How does a small protein grip a surface that mixes acidic side chains with greasy, aromatic ones? Acids call for positive charge or hydrogen bonds, while aromatic rings call for snug, mostly nonpolar cover, and a binder has to supply both within a few ångströms. The target here is a DUF3768 domain-containing protein from Bacteria, and the binder is a nanobody. All the poses and binding outcomes below are calculated, and none has been tested at the bench. Residues are numbered sequentially along each chain, not by an antibody scheme.

Target sequence: MHDENATQMAALNGQARRSFDGCRVVITQGIQALGEASISSVLSAVRQFDAFTCDNDPFGEQDFGQITHDGHSIFWKFDYYDLDFTMHSPDPSDPSVTARILTVMLAEEY

Starting nanobody: QVQLQESGGGLVQAGGSLRLSCAASGYTVSIAKNGWYRQAPGKEREFVAAIYSGGSTRYADSVKGRFTISRDNAKNTVYLQMNSLKPEDTAVYYCAALVMRRGIKSYWGQGTQVTVSS

In the starting model, the binder's CDR1 Lys33 forms salt bridges with target Glu61 and Asp63, and its CDR2 Arg58 does the same with target Asp3 and Glu61. Binder Tyr52, also in CDR2, lies against target Met9, Glu61, Tyr80 and Pro92. From CDR3, binder Leu98, Met100 and Ile104 cover a patch that includes target Phe59, Phe64 and Phe75, while binder Ser106 sits by target Asp55. Each candidate below alters the best sequence so far, called the parent sequence.

The first candidate is p.Tyr52Phe/p.Gly55Leu/p.Arg58Asp/p.Lys105Tyr. In the parent sequence, Tyr52 also hydrogen-bonds to target Glu61, Gly55 only grazes target His88, Arg58 holds its two acids and touches target Asn5, and Lys105 rests on target Asp55. p.Tyr52Phe/p.Gly55Leu/p.Arg58Asp/p.Lys105Tyr: a much worse binder, by prediction. The model finds no reliable pose, so there are no new contacts to read. Placing an acid at 58, facing target acids, probably hurts, but four swaps arrive together and none can be blamed alone. The parent sequence stays.

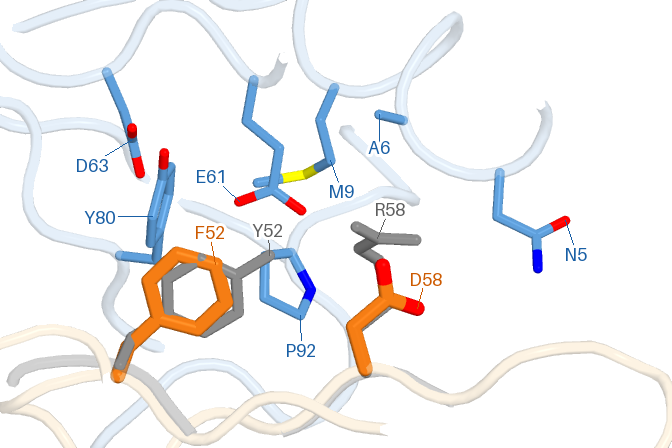
Binder p.Tyr52Phe and p.Arg58Asp laid onto the parent pose, with the old side chains gray, the new ones orange, and target Asn5, Ala6, Met9, Glu61, Asp63, Tyr80 and Pro92 blue. Only one of the repeated predictions is pictured each time, with dashes for its possible hydrogen bonds; a bond that most other predictions lack is treated as absent in the text.

Next comes a single swap in CDR3, p.Ser106Asn. Ser106 pairs backbone to backbone with target Asp55, its side chain makes further hydrogen bonds to that residue, and it also leans on target Pro58. For the p.Ser106Asn variant, the interface with the target is predicted to bind worse. Asn106 keeps the backbone pairing and the contact with Pro58 but loses the side-chain hydrogen bonds. The likely reason is size: the larger side chain seems to suit this spot poorly. The parent sequence is unchanged.

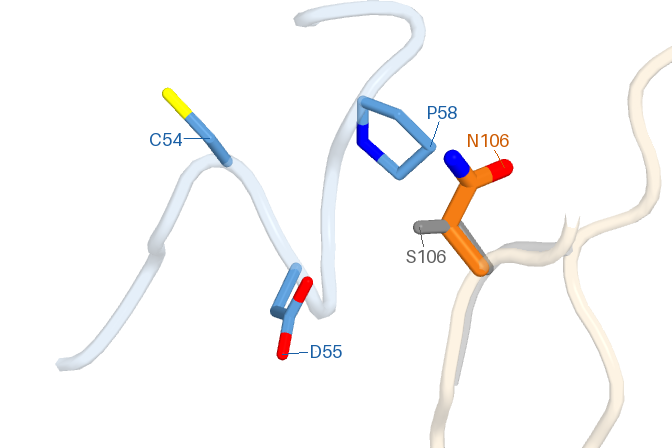
Binder p.Ser106Asn beside target Cys54, Asp55 and Pro58.

The third candidate is p.Leu98Phe. Leu98, in CDR3, nestles among target Asn56, Pro58, Phe59 and Phe64. In simulations of the complex with the target, the p.Leu98Phe variant is predicted to bind far less favorably than the parent sequence. No dependable pose emerges. Phenylalanine is nonpolar too, so the trouble is more likely its bulk or shape than its polarity. Leu98 remains.

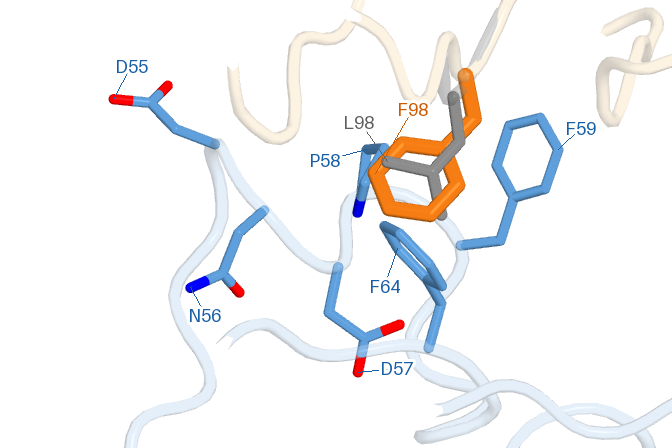
Binder p.Leu98Phe among target Asp55, Asn56, Asp57, Pro58, Phe59 and Phe64.

Position 106 returns with p.Ser106Gly, which removes the side chain that hydrogen-bonds to target Asp55 and leans on target Pro58. p.Ser106Gly: a better binder, by prediction. Gly106 retains only the backbone pairing with Asp55. Elsewhere, binder Ala96 gains contact with target Phe59 and binder Trp108 with target Pro58, while Leu98 lets go of target Asn56. With asparagine worse than serine and glycine better, the smallest residue appears to fit best here, even at the cost of hydrogen bonds. Gly106 joins the parent sequence.

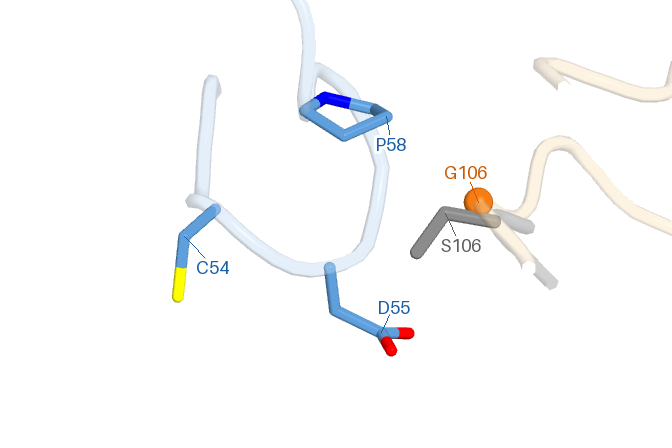
Binder p.Ser106Gly beside target Cys54, Asp55 and Pro58.

The following candidate is p.Tyr52Asn/p.Gly55Gln/p.Tyr59Trp/p.Arg102Gly. Tyr52 has the broad contacts already described, Gly55 grazes target His88, Tyr59 offers a backbone hydrogen bond to target Asn5, and Arg102 lightly meets target Gln66 and Phe75. For the p.Tyr52Asn/p.Gly55Gln/p.Tyr59Trp/p.Arg102Gly variant, the interface with the target is predicted to bind far worse. Asn52 manages only a light touch on target Tyr80, Trp59 has no lasting contact, and Gln55 and Gly102 stay marginal. Binder Arg58 picks up contacts with target Asn5, Ala6 and Glu61, evidently not enough to compensate. Losing the large aromatic side chain at 52 is a plausible cause, though the swaps are not separated. None is kept.

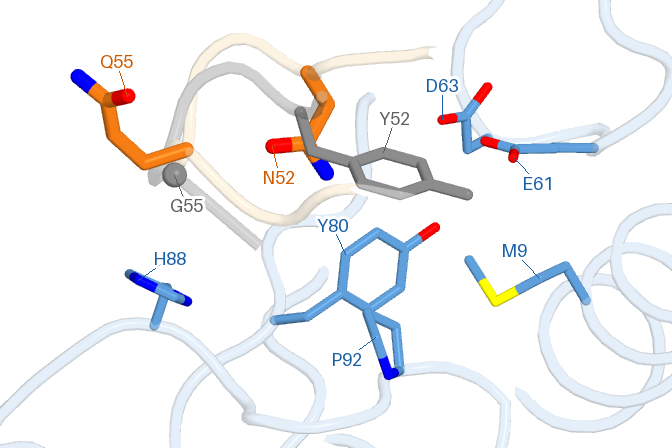
Binder p.Tyr52Asn and p.Gly55Gln near target Met9, Glu61, Asp63, Tyr80, His88 and Pro92.

Now p.Tyr59Thr is tried alone. The only steady contact of Tyr59 is that backbone hydrogen bond to target Asn5. In simulations of the complex with the target, the p.Tyr59Thr variant is predicted to bind about as favorably as the parent sequence. Thr59 loses the hydrogen bond and gains nothing steady, which suggests that this contact carries little weight. Tyr59 stays.

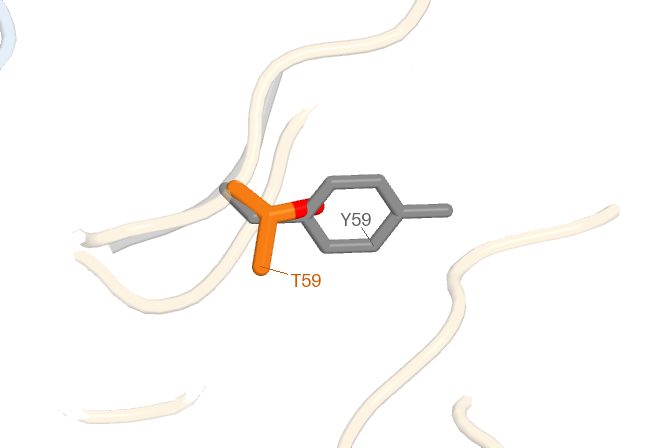
Binder p.Tyr59Thr, with no target residue close enough to be drawn.

The next candidate is p.Ile31Glu/p.Tyr52Ser/p.Arg101Ala/p.Ile104Pro. Ile31 rests on target Tyr110 and gives it a backbone hydrogen bond, Tyr52 holds its usual cluster, Arg101 grazes target Phe75, and Ile104 covers target Phe64, Gly65, Gln66 and Phe75. p.Ile31Glu/p.Tyr52Ser/p.Arg101Ala/p.Ile104Pro: a much worse binder, by prediction. Glu31 keeps just the backbone hydrogen bond, Ser52 makes no steady contact, and Ala101 still grazes Phe75. Pro104 keeps its neighbors and adds target Asn56, but nearby Leu98 and Met100 lose contacts. The small Ser52 leaves much surface uncovered, a likely but unisolated cause. The parent sequence stands.

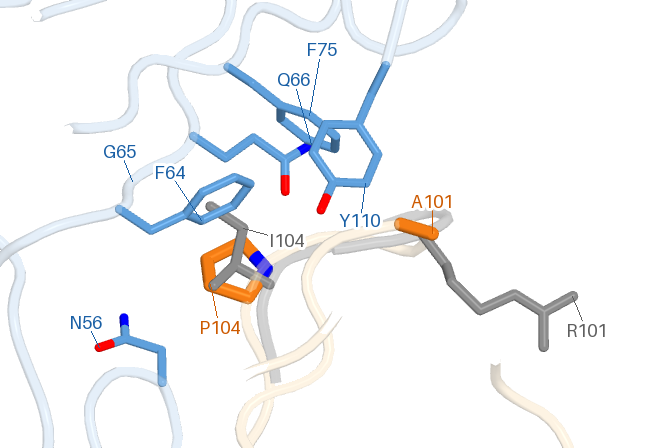
Binder p.Arg101Ala and p.Ile104Pro near target Asn56, Phe64, Gly65, Gln66, Phe75 and Tyr110.

In CDR2, p.Gly54Thr adds a side chain where glycine only skims target His88. For the p.Gly54Thr variant, the interface with the target is predicted to bind better. Thr54 now rests against target Asp79, Tyr80, Tyr81 and His88, and its side chain hydrogen-bonds to the backbone of Tyr80. A small polar side chain apparently fills space that glycine leaves empty. Thr54 is carried forward.

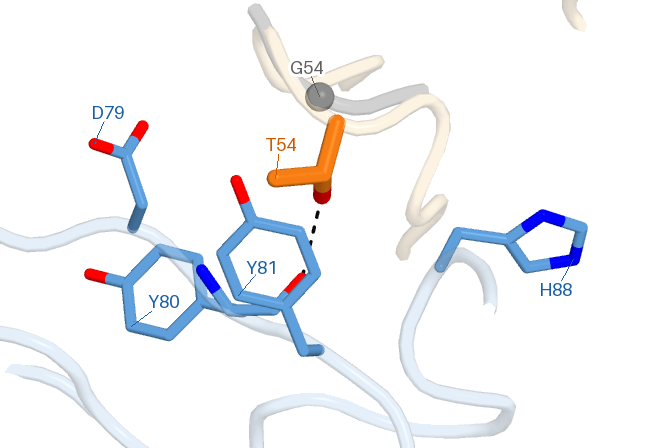
Binder p.Gly54Thr facing target Asp79, Tyr80, Tyr81 and His88.

The candidate p.Tyr52Thr/p.Ser53Arg/p.Thr54Tyr/p.Ile104Gly alters four contact residues: Tyr52 and its cluster, Ser53 with its hydrogen bond to target Asp79, the new Thr54, and Ile104, which again reaches target Asn56 as well as its other neighbors. In simulations of the complex with the target, the p.Tyr52Thr/p.Ser53Arg/p.Thr54Tyr/p.Ile104Gly variant is predicted to bind far less favorably than the parent sequence. No trustworthy pose survives. Gly104 would strip nonpolar cover from the aromatic patch, one probable problem among several. All four swaps are dropped.

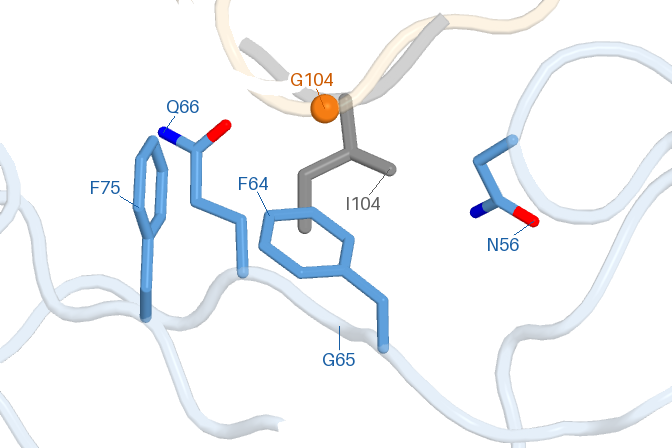
Binder p.Ile104Gly beside target Asn56, Phe64, Gly65, Gln66 and Phe75.

The next swap, p.Ile31Arg, sits in CDR1, where Ile31 meets target Tyr110 through both its side chain and its backbone. p.Ile31Arg: essentially no change in predicted binding. Arg31 keeps both contacts and adds a side-chain hydrogen bond to the backbone of Tyr110. The contacts do not explain why this extra bond brings no gain. The parent sequence keeps Ile31.

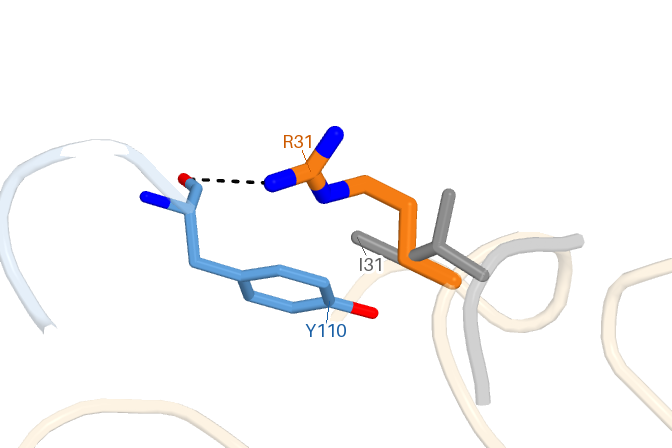
Binder p.Ile31Arg next to target Tyr110.

Also in CDR1, p.Gly35Asp replaces a glycine that just brushes target Phe59. For the p.Gly35Asp variant, the interface with the target is predicted to bind far worse. Asp35 does rest against Phe59, but it also comes close to target Glu61, and binder Lys33 loses its salt bridge with target Asp63. Repulsion between like charges is the probable reason. Gly35 is retained.

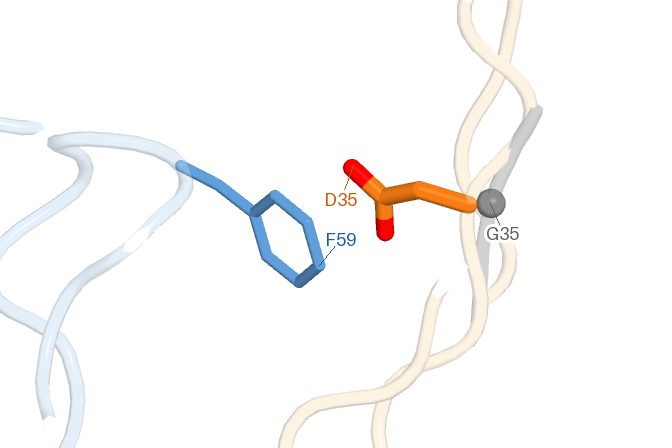
Binder p.Gly35Asp against target Phe59.

The candidate p.Ile31Arg/p.Gly35Leu/p.Thr54Asn/p.Arg101Ser touches four places: Ile31 at target Tyr110, Gly35 at target Phe59, Thr54 along the target's Tyr80 strand, and Arg101 just grazing target Phe75. In simulations of the complex with the target, the p.Ile31Arg/p.Gly35Leu/p.Thr54Asn/p.Arg101Ser variant is predicted to bind more favorably than the parent sequence. Arg31 repeats its earlier contacts, Leu35 rests on Phe59, Asn54 keeps the hydrogen bond to the Tyr80 backbone but loses the surrounding packing, and Ser101 still only grazes Phe75. Binder Arg45 and Phe47 gain backbone pairing with target His2, and Ser53 now also bonds to target Lys77. Nonpolar Leu35 on an aromatic ring is a reasonable source of gain, but not a proven one; Arg31 alone was neutral. All four swaps enter the parent sequence.

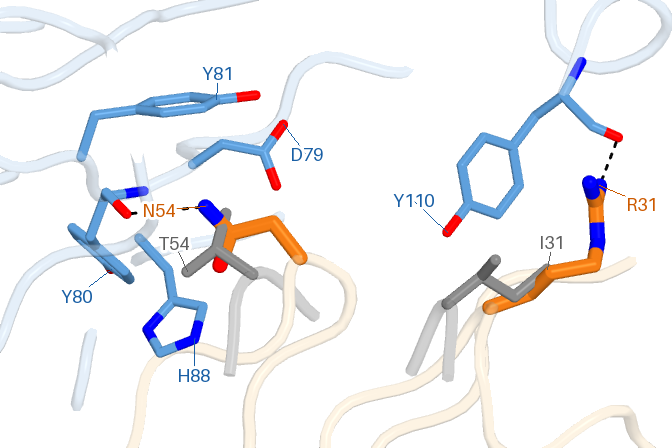
Binder p.Ile31Arg and p.Thr54Asn near target Asp79, Tyr80, Tyr81, His88 and Tyr110.

Next is p.Ala32Pro/p.Tyr52Ile/p.Ser53Trp/p.Ile104Leu. Ala32 slightly touches target Tyr110, Tyr52 covers its cluster, Ser53 hydrogen-bonds to target Lys77 and Asp79, and Ile104 fills the aromatic patch. p.Ala32Pro/p.Tyr52Ile/p.Ser53Trp/p.Ile104Leu: a much worse binder, by prediction. The pose is again unreliable. Trp53 is far larger than the serine it replaces and may not fit, but the fault cannot be assigned. The parent sequence holds.

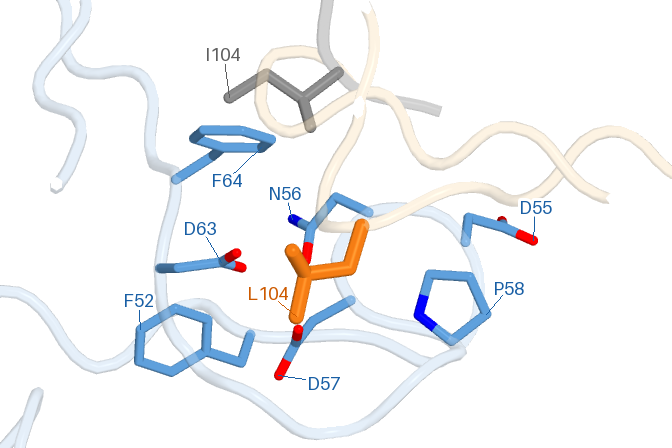
Binder p.Ile104Leu laid onto the parent pose, near target Phe52, Asp55, Asn56, Asp57, Pro58, Asp63 and Phe64.

Another foursome is p.Val29Phe/p.Asn34Met/p.Leu35Gly/p.Asn54Gly. Val29 and Asn34 make no steady target contact, whereas Leu35 covers target Phe59 and Asn54 bonds to the Tyr80 backbone. For the p.Val29Phe/p.Asn34Met/p.Leu35Gly/p.Asn54Gly variant, the interface with the target is predicted to bind worse. Phe29 still touches nothing, Met34 and Gly35 only brush Phe59, and Gly54 trades the Tyr80 bond for a backbone hydrogen bond to target His88. Contacts from binder Glu44 and Arg45 to target Met1 and His2 also disappear. Removing two side chains that touch the target may explain the loss, though the swaps remain entangled. The parent sequence is kept.

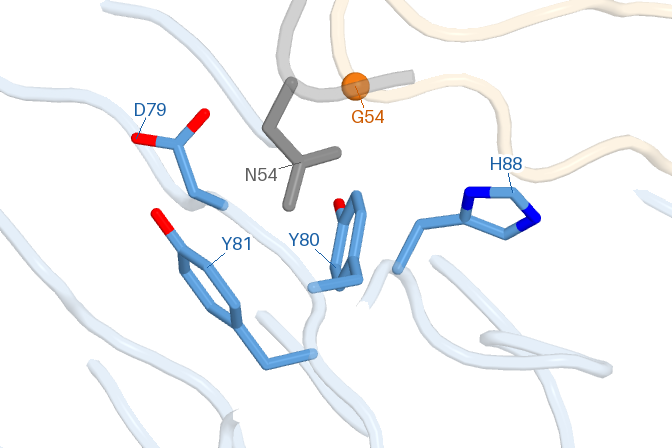
Binder p.Asn54Gly near target Asp79, Tyr80, Tyr81 and His88.

Position 31 is revisited with p.Arg31His, replacing the arginine that contacts target Tyr110 through backbone and side chain. In simulations of the complex with the target, the p.Arg31His variant is predicted to bind about as favorably as the parent sequence. His31 keeps the backbone hydrogen bond and the packing but loses the side-chain bond, which again seems to count for little. Arg31 stays.

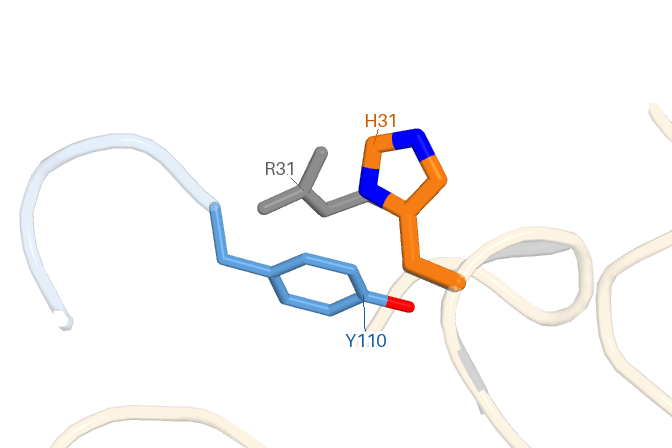
Binder p.Arg31His next to target Tyr110.

In CDR3, p.Met100Gln changes a residue that lies against target Phe64, Phe75, Lys77 and Tyr110. p.Met100Gln: roughly no change in predicted binding. Gln100 still covers the three aromatic residues but leaves Lys77. Leu98 gains target Pro58, while Arg102 and Ile104 lose contacts around target Gln66 and Phe75. Keeping the aromatic contacts may be what preserves the result. Met100 is retained.

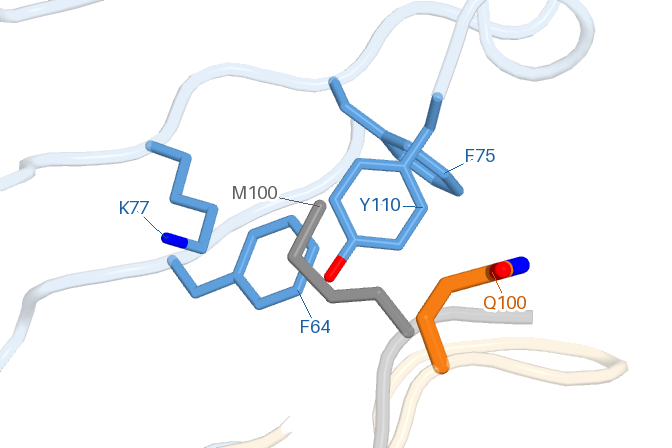
Binder p.Met100Gln beside target Phe64, Phe75, Lys77 and Tyr110.

The best sequence overall is therefore the parent left after these candidates. It carries p.Ile31Arg/p.Gly35Leu/p.Gly54Asn/p.Arg101Ser/p.Ser106Gly relative to the start, and is predicted to bind far better than the starting nanobody.

Final nanobody: QVQLQESGGGLVQAGGSLRLSCAASGYTVSRAKNLWYRQAPGKEREFVAAIYSNGSTRYADSVKGRFTISRDNAKNTVYLQMNSLKPEDTAVYYCAALVMSRGIKGYWGQGTQVTVSS

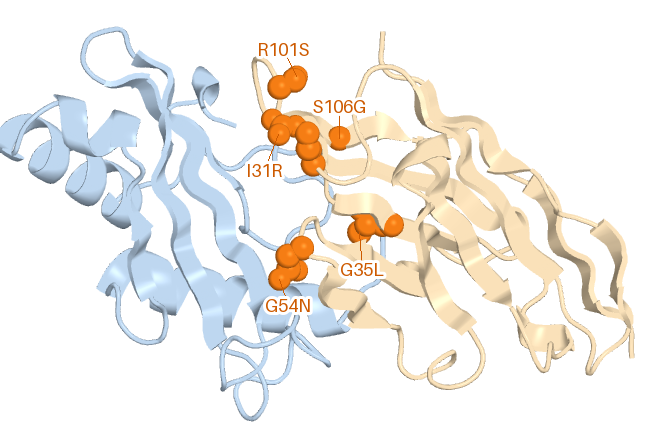
The whole final complex, with the target pale blue, the binder pale orange, and the side chains that differ from the start shown as orange spheres.

What does this target want from a binder? The predictions favor a small residue at binder position 106, where glycine beats serine and serine beats asparagine, and leucine at 98, where phenylalanine alone is very costly. Near the target's acids, they favor positive charge: Lys33 and Arg58 hold salt bridges in the final model, although Lys33 is never varied and Arg58 is changed only within a group. An acid at 35 is best avoided; leucine there is promising but unproven.

At 54, a small polar side chain is favored. Threonine improves on glycine in the predictions, and asparagine appears in a further improved group, while tyrosine appears only in a failed one. Keeping Tyr52 and Ile104 is the cautious choice, since every group that replaces either is predicted to do much worse, but neither is tested alone. Positions 31, 59 and 100 look more forgiving: arginine or histidine at 31, threonine at 59 and glutamine at 100 each change little. The broader lesson is to match charge and shape first, because an extra hydrogen bond does not guarantee a better predicted binder.